Interviewer: The target is a thioredoxin-dependent peroxiredoxin from the Terrabacteria group, with this sequence: MTLIEVGAEAPDFSLKNDEGEGFHLADLRGFVRAMLIFYPKDFTPGCTDQLIQVRRNIEPLRGAGIEPIGVNPDDAESHKAFRKEHALNFDLLVDEDAQVAHLYGAIKPDGEGIQRSVVIVGKVGKVIFAEHGAPPWQRILSVMRKTDDVPAPVS

The starting design is this minibinder: DDEDEADAENPNAQLTEEEQALLLKFFDAYANYMDGDLEEAKRLAAEFTGEERVRLKKLKRRFVRNAELRKQYRELRQTFMKEYRRRKRQ

A model of the two together, with the target as the first chain:
């Protein structure tokens, strides 16, 4: 399974966050870009470091119209504790059985679990960034500037 | 960090009539953009005043942090899109 490609239509989905509130990807159309952060597990050092860096740089990201959203199969109680422990300032979504991770191809090549990935869905519902690992937020912003030569009608 | 964030926790949060009108104007521009009518989308986007753009930006901040506002937005958008498609396909 390979990561979804830039230019592809982003698969729609609905999940619940750590507060039990519904998150619907299509709600963001035309308003903000969704930065989907697929990560294997709450509280592990690598995932923690990645999400802390997102927290620390949330202002530049949101200033560029990007909303970070964590996605993994851990349950709402785990996500809530993880967000509280590290003062994370963005949603963590409960992706039961990694269904959304499968839709986006954020799965290890042998199908055995989530491969850490960042996918950004643009304001018109297409994938505008897709990389494995934890790409630096500066790289993300640099790529986003090039992608938005023809902006959504009202940004 | 500002007053808009405090509104995100308000259990009585509702889109005002002014906010709804602003969103309908936005939906029109966006729907034309998605249909590939880039000239019309650009024309509609140019009808936003500087004040309206500021209010839309503030609404985006509240929207992100308020699931109830997102639900109201979704319902308004669905209703608009039904009428939009009926009108445009004529």
């Amino acid at each position: 399974m390979t990561l979804i490609e830039v230019g592809a239509e982003a698969p729609d989905f609905s999940l619940k966050n750590d507060e039990g509130e519904g998150f619907h990807l299509a709600d963001l159309r035309g308003f903000v870009r969704a930065m989907l952060i697929f990560y294997p597990k709450d509280f592990t050092p690598g995932c923690t470091d990645q999400l802390i860096q997102v927290r620390r740089n949330i202002e530049p990201l949101r200033g560029a119209g990007i909303e970070p959203i964590g996605v993994n199969p851990d349950d709402a109680e785990s996500h809530k504790a993880f967000r509280k422990e590290h003062a994370l300032n963005f949603d963590l979504l409960v992706d039961e059985d990694a269904q959304v991770a499968h839709l986006y191809g954020a799965i290890k090549p042998d199908g055995e679990g989530i491969q850490r990935s960042v996918v950004i869905v643009g304001k018109v519902g297409k994938v505008i960034f897709a990389e494995h690992g934890a790409p630096p937020w500066q790289r993300i912003l640099s790529v986003m500037r090039k992608t938005d030569d023809v902006p959504a009608p009202v940004s | 960090d500002d007053e808009d964030e405090a509104d995100a926790e308000n259990p009585n949060a509702q889109l005002t009539e002014e906010e709804q009108a602003l969103l309908l104007k936005f939906f029109d521009a966006y729907a034309n953009y998605m249909d590939g009518d880039l000239e019309e989308a650009k024309r509609l986007a140019a009808e936003f005043t500087g004040e309206e753009r500021v209010r839309l930006k503030k609404l985006k901040r509240r929207f992100v942090r308020n699931a109830e506002l997102r639900k109201q937005y979704r319902e308004l958008r669905q209703t608009f899109m039904k009428e939009y498609r009926r009108r445009k396909r004529q």

Designer: Every structure and outcome here is a computed prediction, with nothing measured in a lab.

Interviewer: Does the first replacement in the binder, Y30->F, favour or disfavour binding?

Designer: It favours predicted binding and gives us the working design. On helix 2, the tyrosine lies against target R29 and G30 and hydrogen-bonds to the backbone of target K123. Phenylalanine gives up that bond, keeps the packing and adds target V124, so a plain nonpolar ring seems to suit this patch.

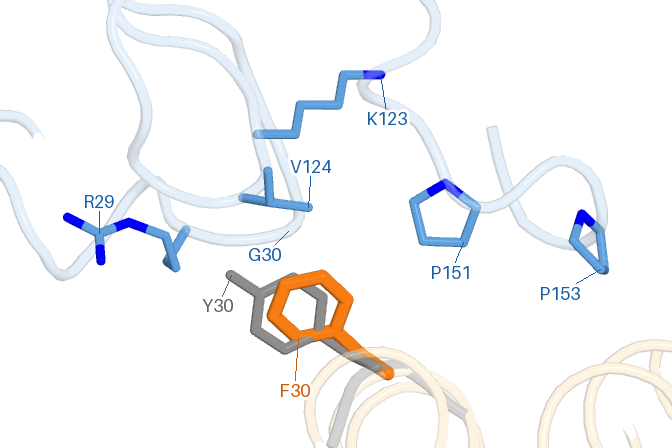
Y30->F, with the old side chain gray, the new one orange, and target residues including R29, G30, K123 and V124 blue. These views use one predicted model apiece and draw its polar contacts as dashes; the text counts only contacts that most of the models share.

Interviewer: What is the net effect of F26->Q/Y73->Q?

Designer: A large predicted gain, and both carry forward. Binder Q26 still touches target F31 and V154, and hydrogen-bonds to the backbone of target G30, where the ring only rested. On helix 5, Y73 touches target F31 and bonds to the backbone of target R29, whereas Q73 bonds to the backbone of target D27. Binder F27 also reaches target F31. This trial alone cannot divide the credit.

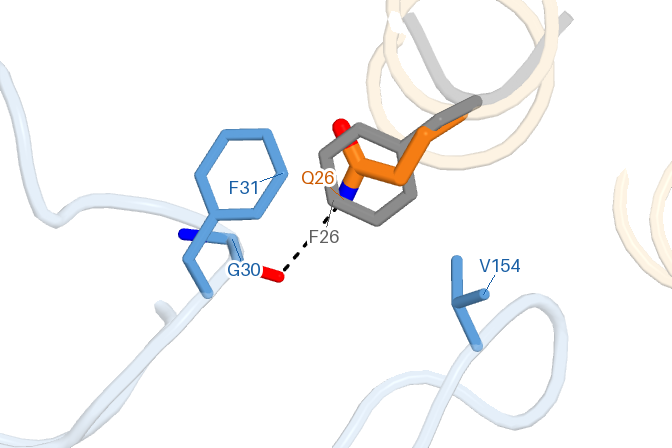
F26->Q beside target G30, F31 and V154.

Interviewer: Does F63->K/R70->S bind more tightly than the working design?

Designer: No, far less tightly by prediction, and it has no reliable placement on the target. Binder F63 had rested on target F31, while binder R70 lay against target D27 and bonded to the backbone of target G22. A charge at the nonpolar contact could be the trouble, as could a serine too short to reach.

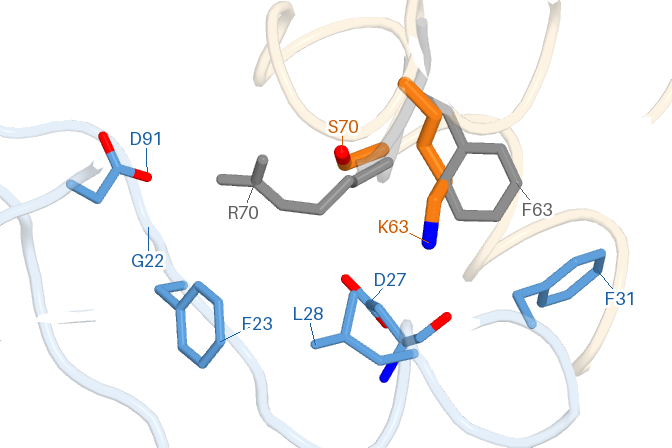
F63->K/R70->S laid onto the earlier pose, near target G22, D27, L28 and F31.

Interviewer: How does Q26->F rank against the working design?

Designer: They look equivalent in prediction, so Q26 stays. The ring trades the backbone bond to target G30 for packing there, and keeps target F31 and V154. Since undoing this replacement costs nothing notable, Y73->Q probably accounts for the earlier gain.

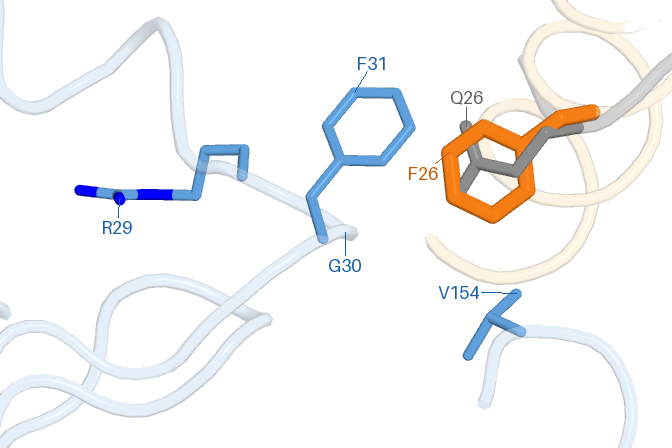
Q26->F beside target R29, G30, F31 and V154.

Interviewer: What does R65->M do to the strength of the complex?

Designer: Nothing notable is predicted, and R65 remains. This helix 4 arginine touches target R62, putting like charges together. Methionine removes the charge but also most of the contact, so the effects may cancel, or both may be small.

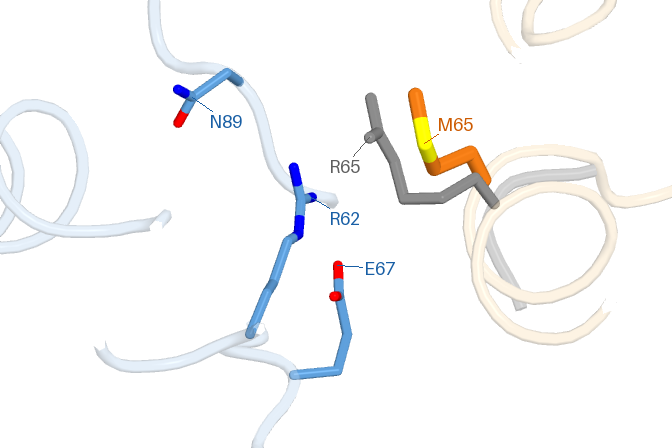
R65->M near target R62, E67 and N89.

Interviewer: Is binding favoured or disfavoured by E5->Y/Y33->M/A45->W?

Designer: Disfavoured, in the prediction, so none is kept. Binder position 5 loses its salt bridge to target R62, which tyrosine only grazes. Binder M33 keeps target P151 but loses target V124. Binder W45 extends beyond alanine's contact with target P153 to target V154, which binder F48 no longer meets. Any of these changes could contribute.

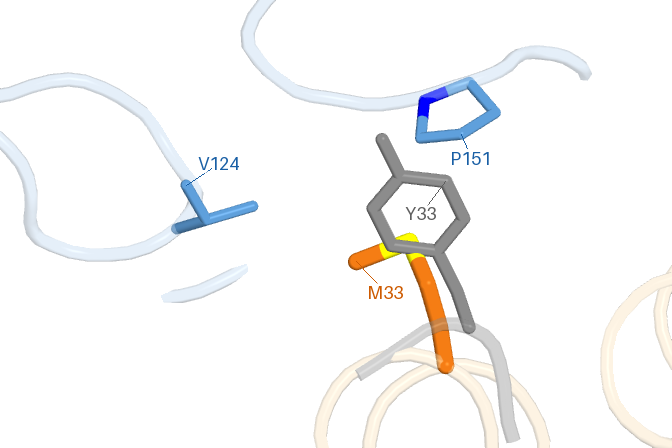
Y33->M beside target V124 and P151.

Interviewer: What net change comes with R70->N/R74->Y?

Designer: A large loss in predicted binding, with no dependable bound arrangement. In the working design both arginines lie against target D27, and binder R74 forms a salt bridge with it while touching target H24. Neutral replacements plausibly leave that acid without a positive partner, and the arginines stay.

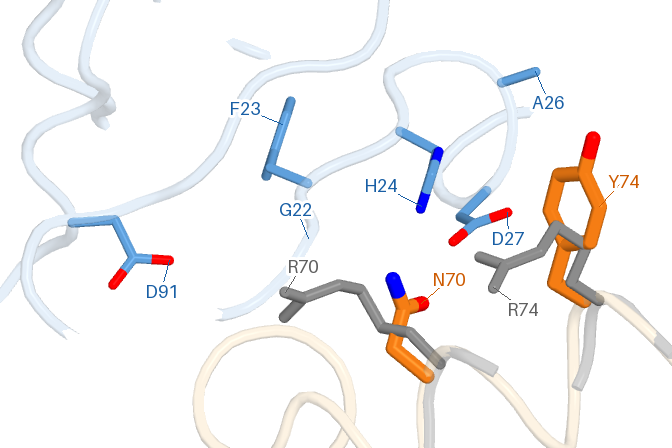
R70->N/R74->Y overlaid on the earlier pose, near target G22, H24 and D27.

Interviewer: Would A45->G/A67->T/Q73->E hold the target more tightly?

Designer: No, it is predicted to hold far less tightly and is dropped. Binder T67 adds a hydrogen bond to target E21, which alanine only touches, but binder G45 nearly loses target P153. Binder E73 gives up the backbone bond to target D27 and sets a negative charge beside that acid. Repulsion is a reasonable suspect, though it isn't isolated.

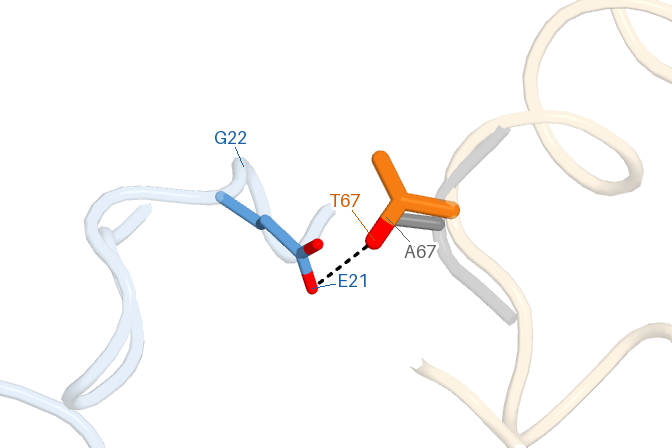
A67->T beside target E21 and G22.

Interviewer: Which binds more strongly, E9->P/R74->E/R77->E or the working design?

Designer: The working design, by a wide predicted margin, and the variant cannot be placed with confidence. Binder E9, in a loop, only brushes target R83. Binder R74 supplies the salt bridge to target D27, and binder R77 bonds to the backbone of target R29. Reversing both charges probably makes helix 5 a poor neighbour for target D27.

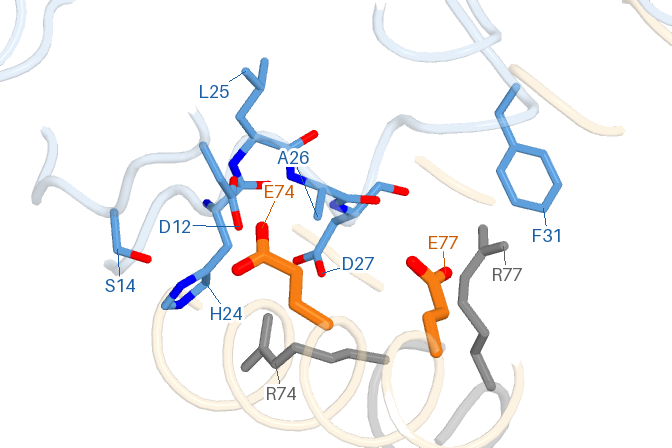
R74->E/R77->E laid onto the earlier pose, near target H24, A26, D27 and F31.

Interviewer: How does A45->L/R74->K affect the complex's strength?

Designer: It greatly weakens the modelled complex, leaving no trustworthy pose, so neither is kept. Lysine preserves the charge facing target D27 but lacks arginine's flat, hydrogen-bonding guanidinium group. Leucine adds bulk where alanine meets target P153. Charge alone may be insufficient at binder position 74, but the leucine could also be responsible.

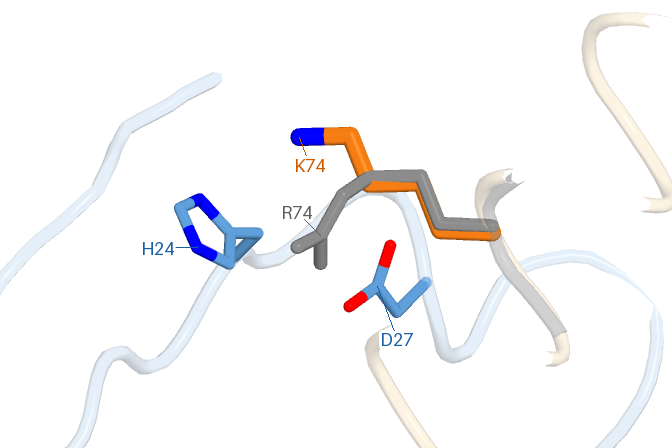
R74->K superimposed on the earlier pose, beside target H24 and D27.

Interviewer: Does F30->E favour or disfavour binding?

Designer: It strongly disfavours predicted binding, and no convincing complex emerges. Binder F30, which stays, sits against target R29, G30, V124 and P151. Despite the nearby arginine, this patch seems to need a broad nonpolar surface, and burying a carboxylate there is probably costly.

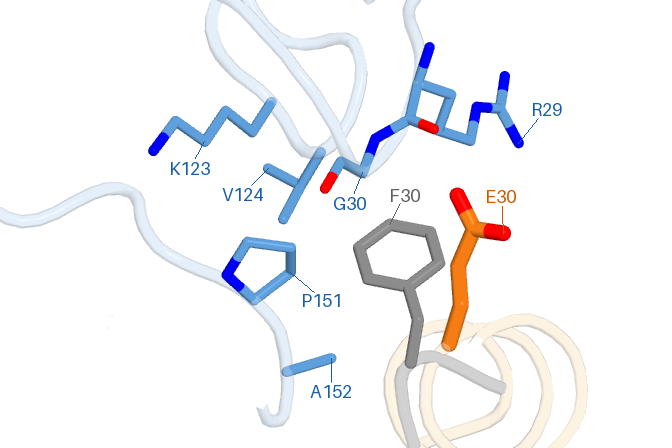
F30->E among target R29, G30, V124 and P151.

Interviewer: What is the net effect of E9->G/F63->V/V64->A?

Designer: A predicted gain, and this becomes the working design. On helix 4, V63 keeps phenylalanine's contact with target F31, while A64 keeps target V32 and lets go of target E67. Binder position 9 hardly meets the target either way. Elsewhere, binder K60 gains a bond to the backbone of target G30, and binder Q26 stops touching target F31 and V154. Smaller side chains may let helix 4 settle better, but no single replacement can claim the gain.

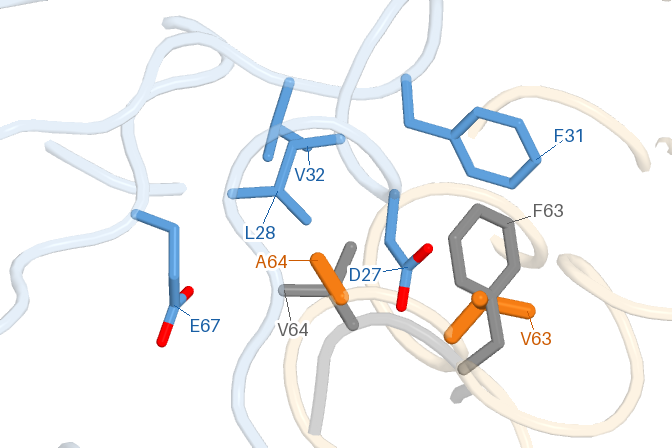
F63->V/V64->A near target F31, V32 and E67.

Interviewer: Does K42->L bind more tightly?

Designer: No, just as tightly by prediction, so K42 remains. Neither side chain makes a lasting contact with the target from this spot on helix 3.

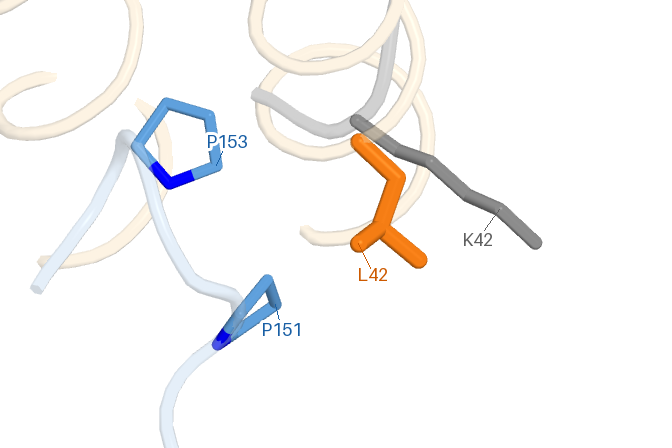
K42->L with target P151 and P153.

Interviewer: Rank Q26->F against the present working design. Which is stronger?

Designer: The variant appears stronger in prediction and carries forward. Binder Q26 now offers only its backbone bond to target G30, while phenylalanine lies against target G30 and F31. This replacement is neutral in the earlier trial, where glutamine still touches target F31, so the ring may help here by restoring missing packing.

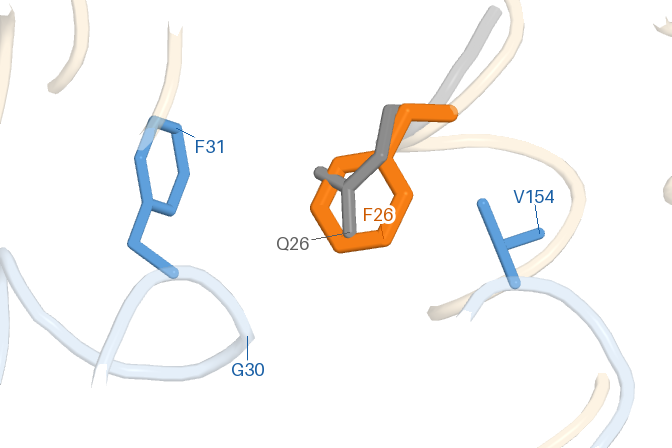
Q26->F beside target G30, F31 and V154.

Interviewer: What does L56->S/K60->D do to the complex?

Designer: It weakens it greatly in prediction, and both are discarded. Binder position 56 has no steady target contact before or after. Binder K60 bonds to the backbone of target G30 and lies along target F31, whereas aspartate only skims target F31 and V32. Binder R70 also loses target G22 and D27. Lysine's reach may matter more than its like charge near target K123, though serine could also unsettle helix 4.

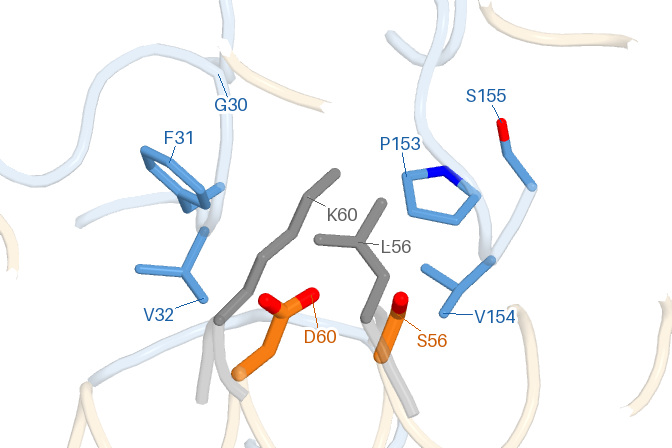
L56->S/K60->D near target G30, F31, V32 and V154.

Interviewer: Does A45->Y favour or disfavour binding?

Designer: Neither, as modelled, so A45 stays. Tyrosine keeps target P153 and adds target V154 without benefit. There is apparently room here, so bulk alone at this position is an unlikely explanation for the losses in the trials containing W45 or L45.

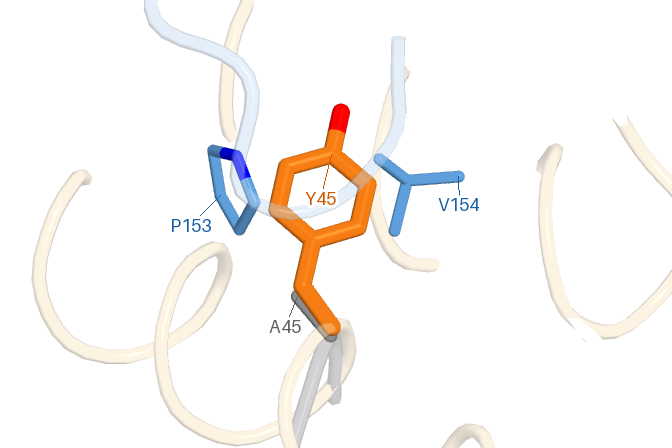
A45->Y beside target P153 and V154.

Interviewer: Which design ranks best overall?

Designer: The one carrying E9->G/Y30->F/F63->V/V64->A/Y73->Q, with F26 as at the start. It is predicted to bind far better than the starting design, and its sequence is: DDEDEADAGNPNAQLTEEEQALLLKFFDAFANYMDGDLEEAKRLAAEFTGEERVRLKKLKRRVARNAELRKQQRELRQTFMKEYRRRKRQ

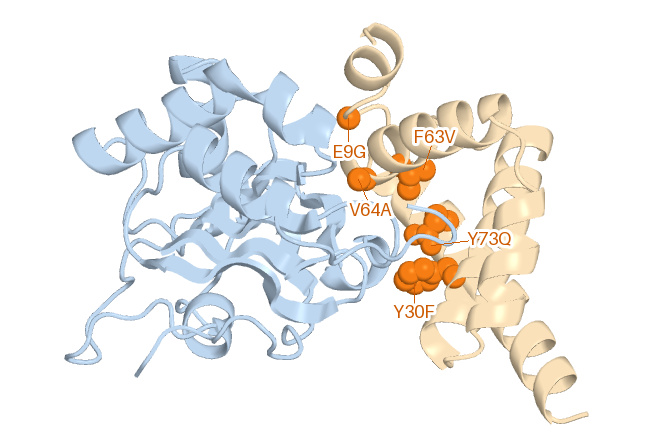
The whole final complex, with the target pale blue, the binder pale orange and side chains that differ from the start as orange spheres.

Interviewer: What does this target want from a binder?

Designer: The predictions favour nonpolar cover around target G30, F31 and V124. Binder F26 and F30 provide it with aromatic rings, alongside L23, F27 and M34, and small side chains suffice at binder positions 63 and 64. They also favour polar side chains long enough to reach the target's backbone: binder K60 to target G30, R70 to target G22, Q73 to target D27 and R77 to target R29. Binder R74 pairs with the charge of target D27.

Avoid an acid at binder position 30. Acids at 60, 73, 74 or 77 and the loss of arginine at 70 or 74 also look unfavourable, though that evidence comes from combined replacements. Adding hydrophobic surface at binder positions 42, 45 or 65 brings no predicted gain.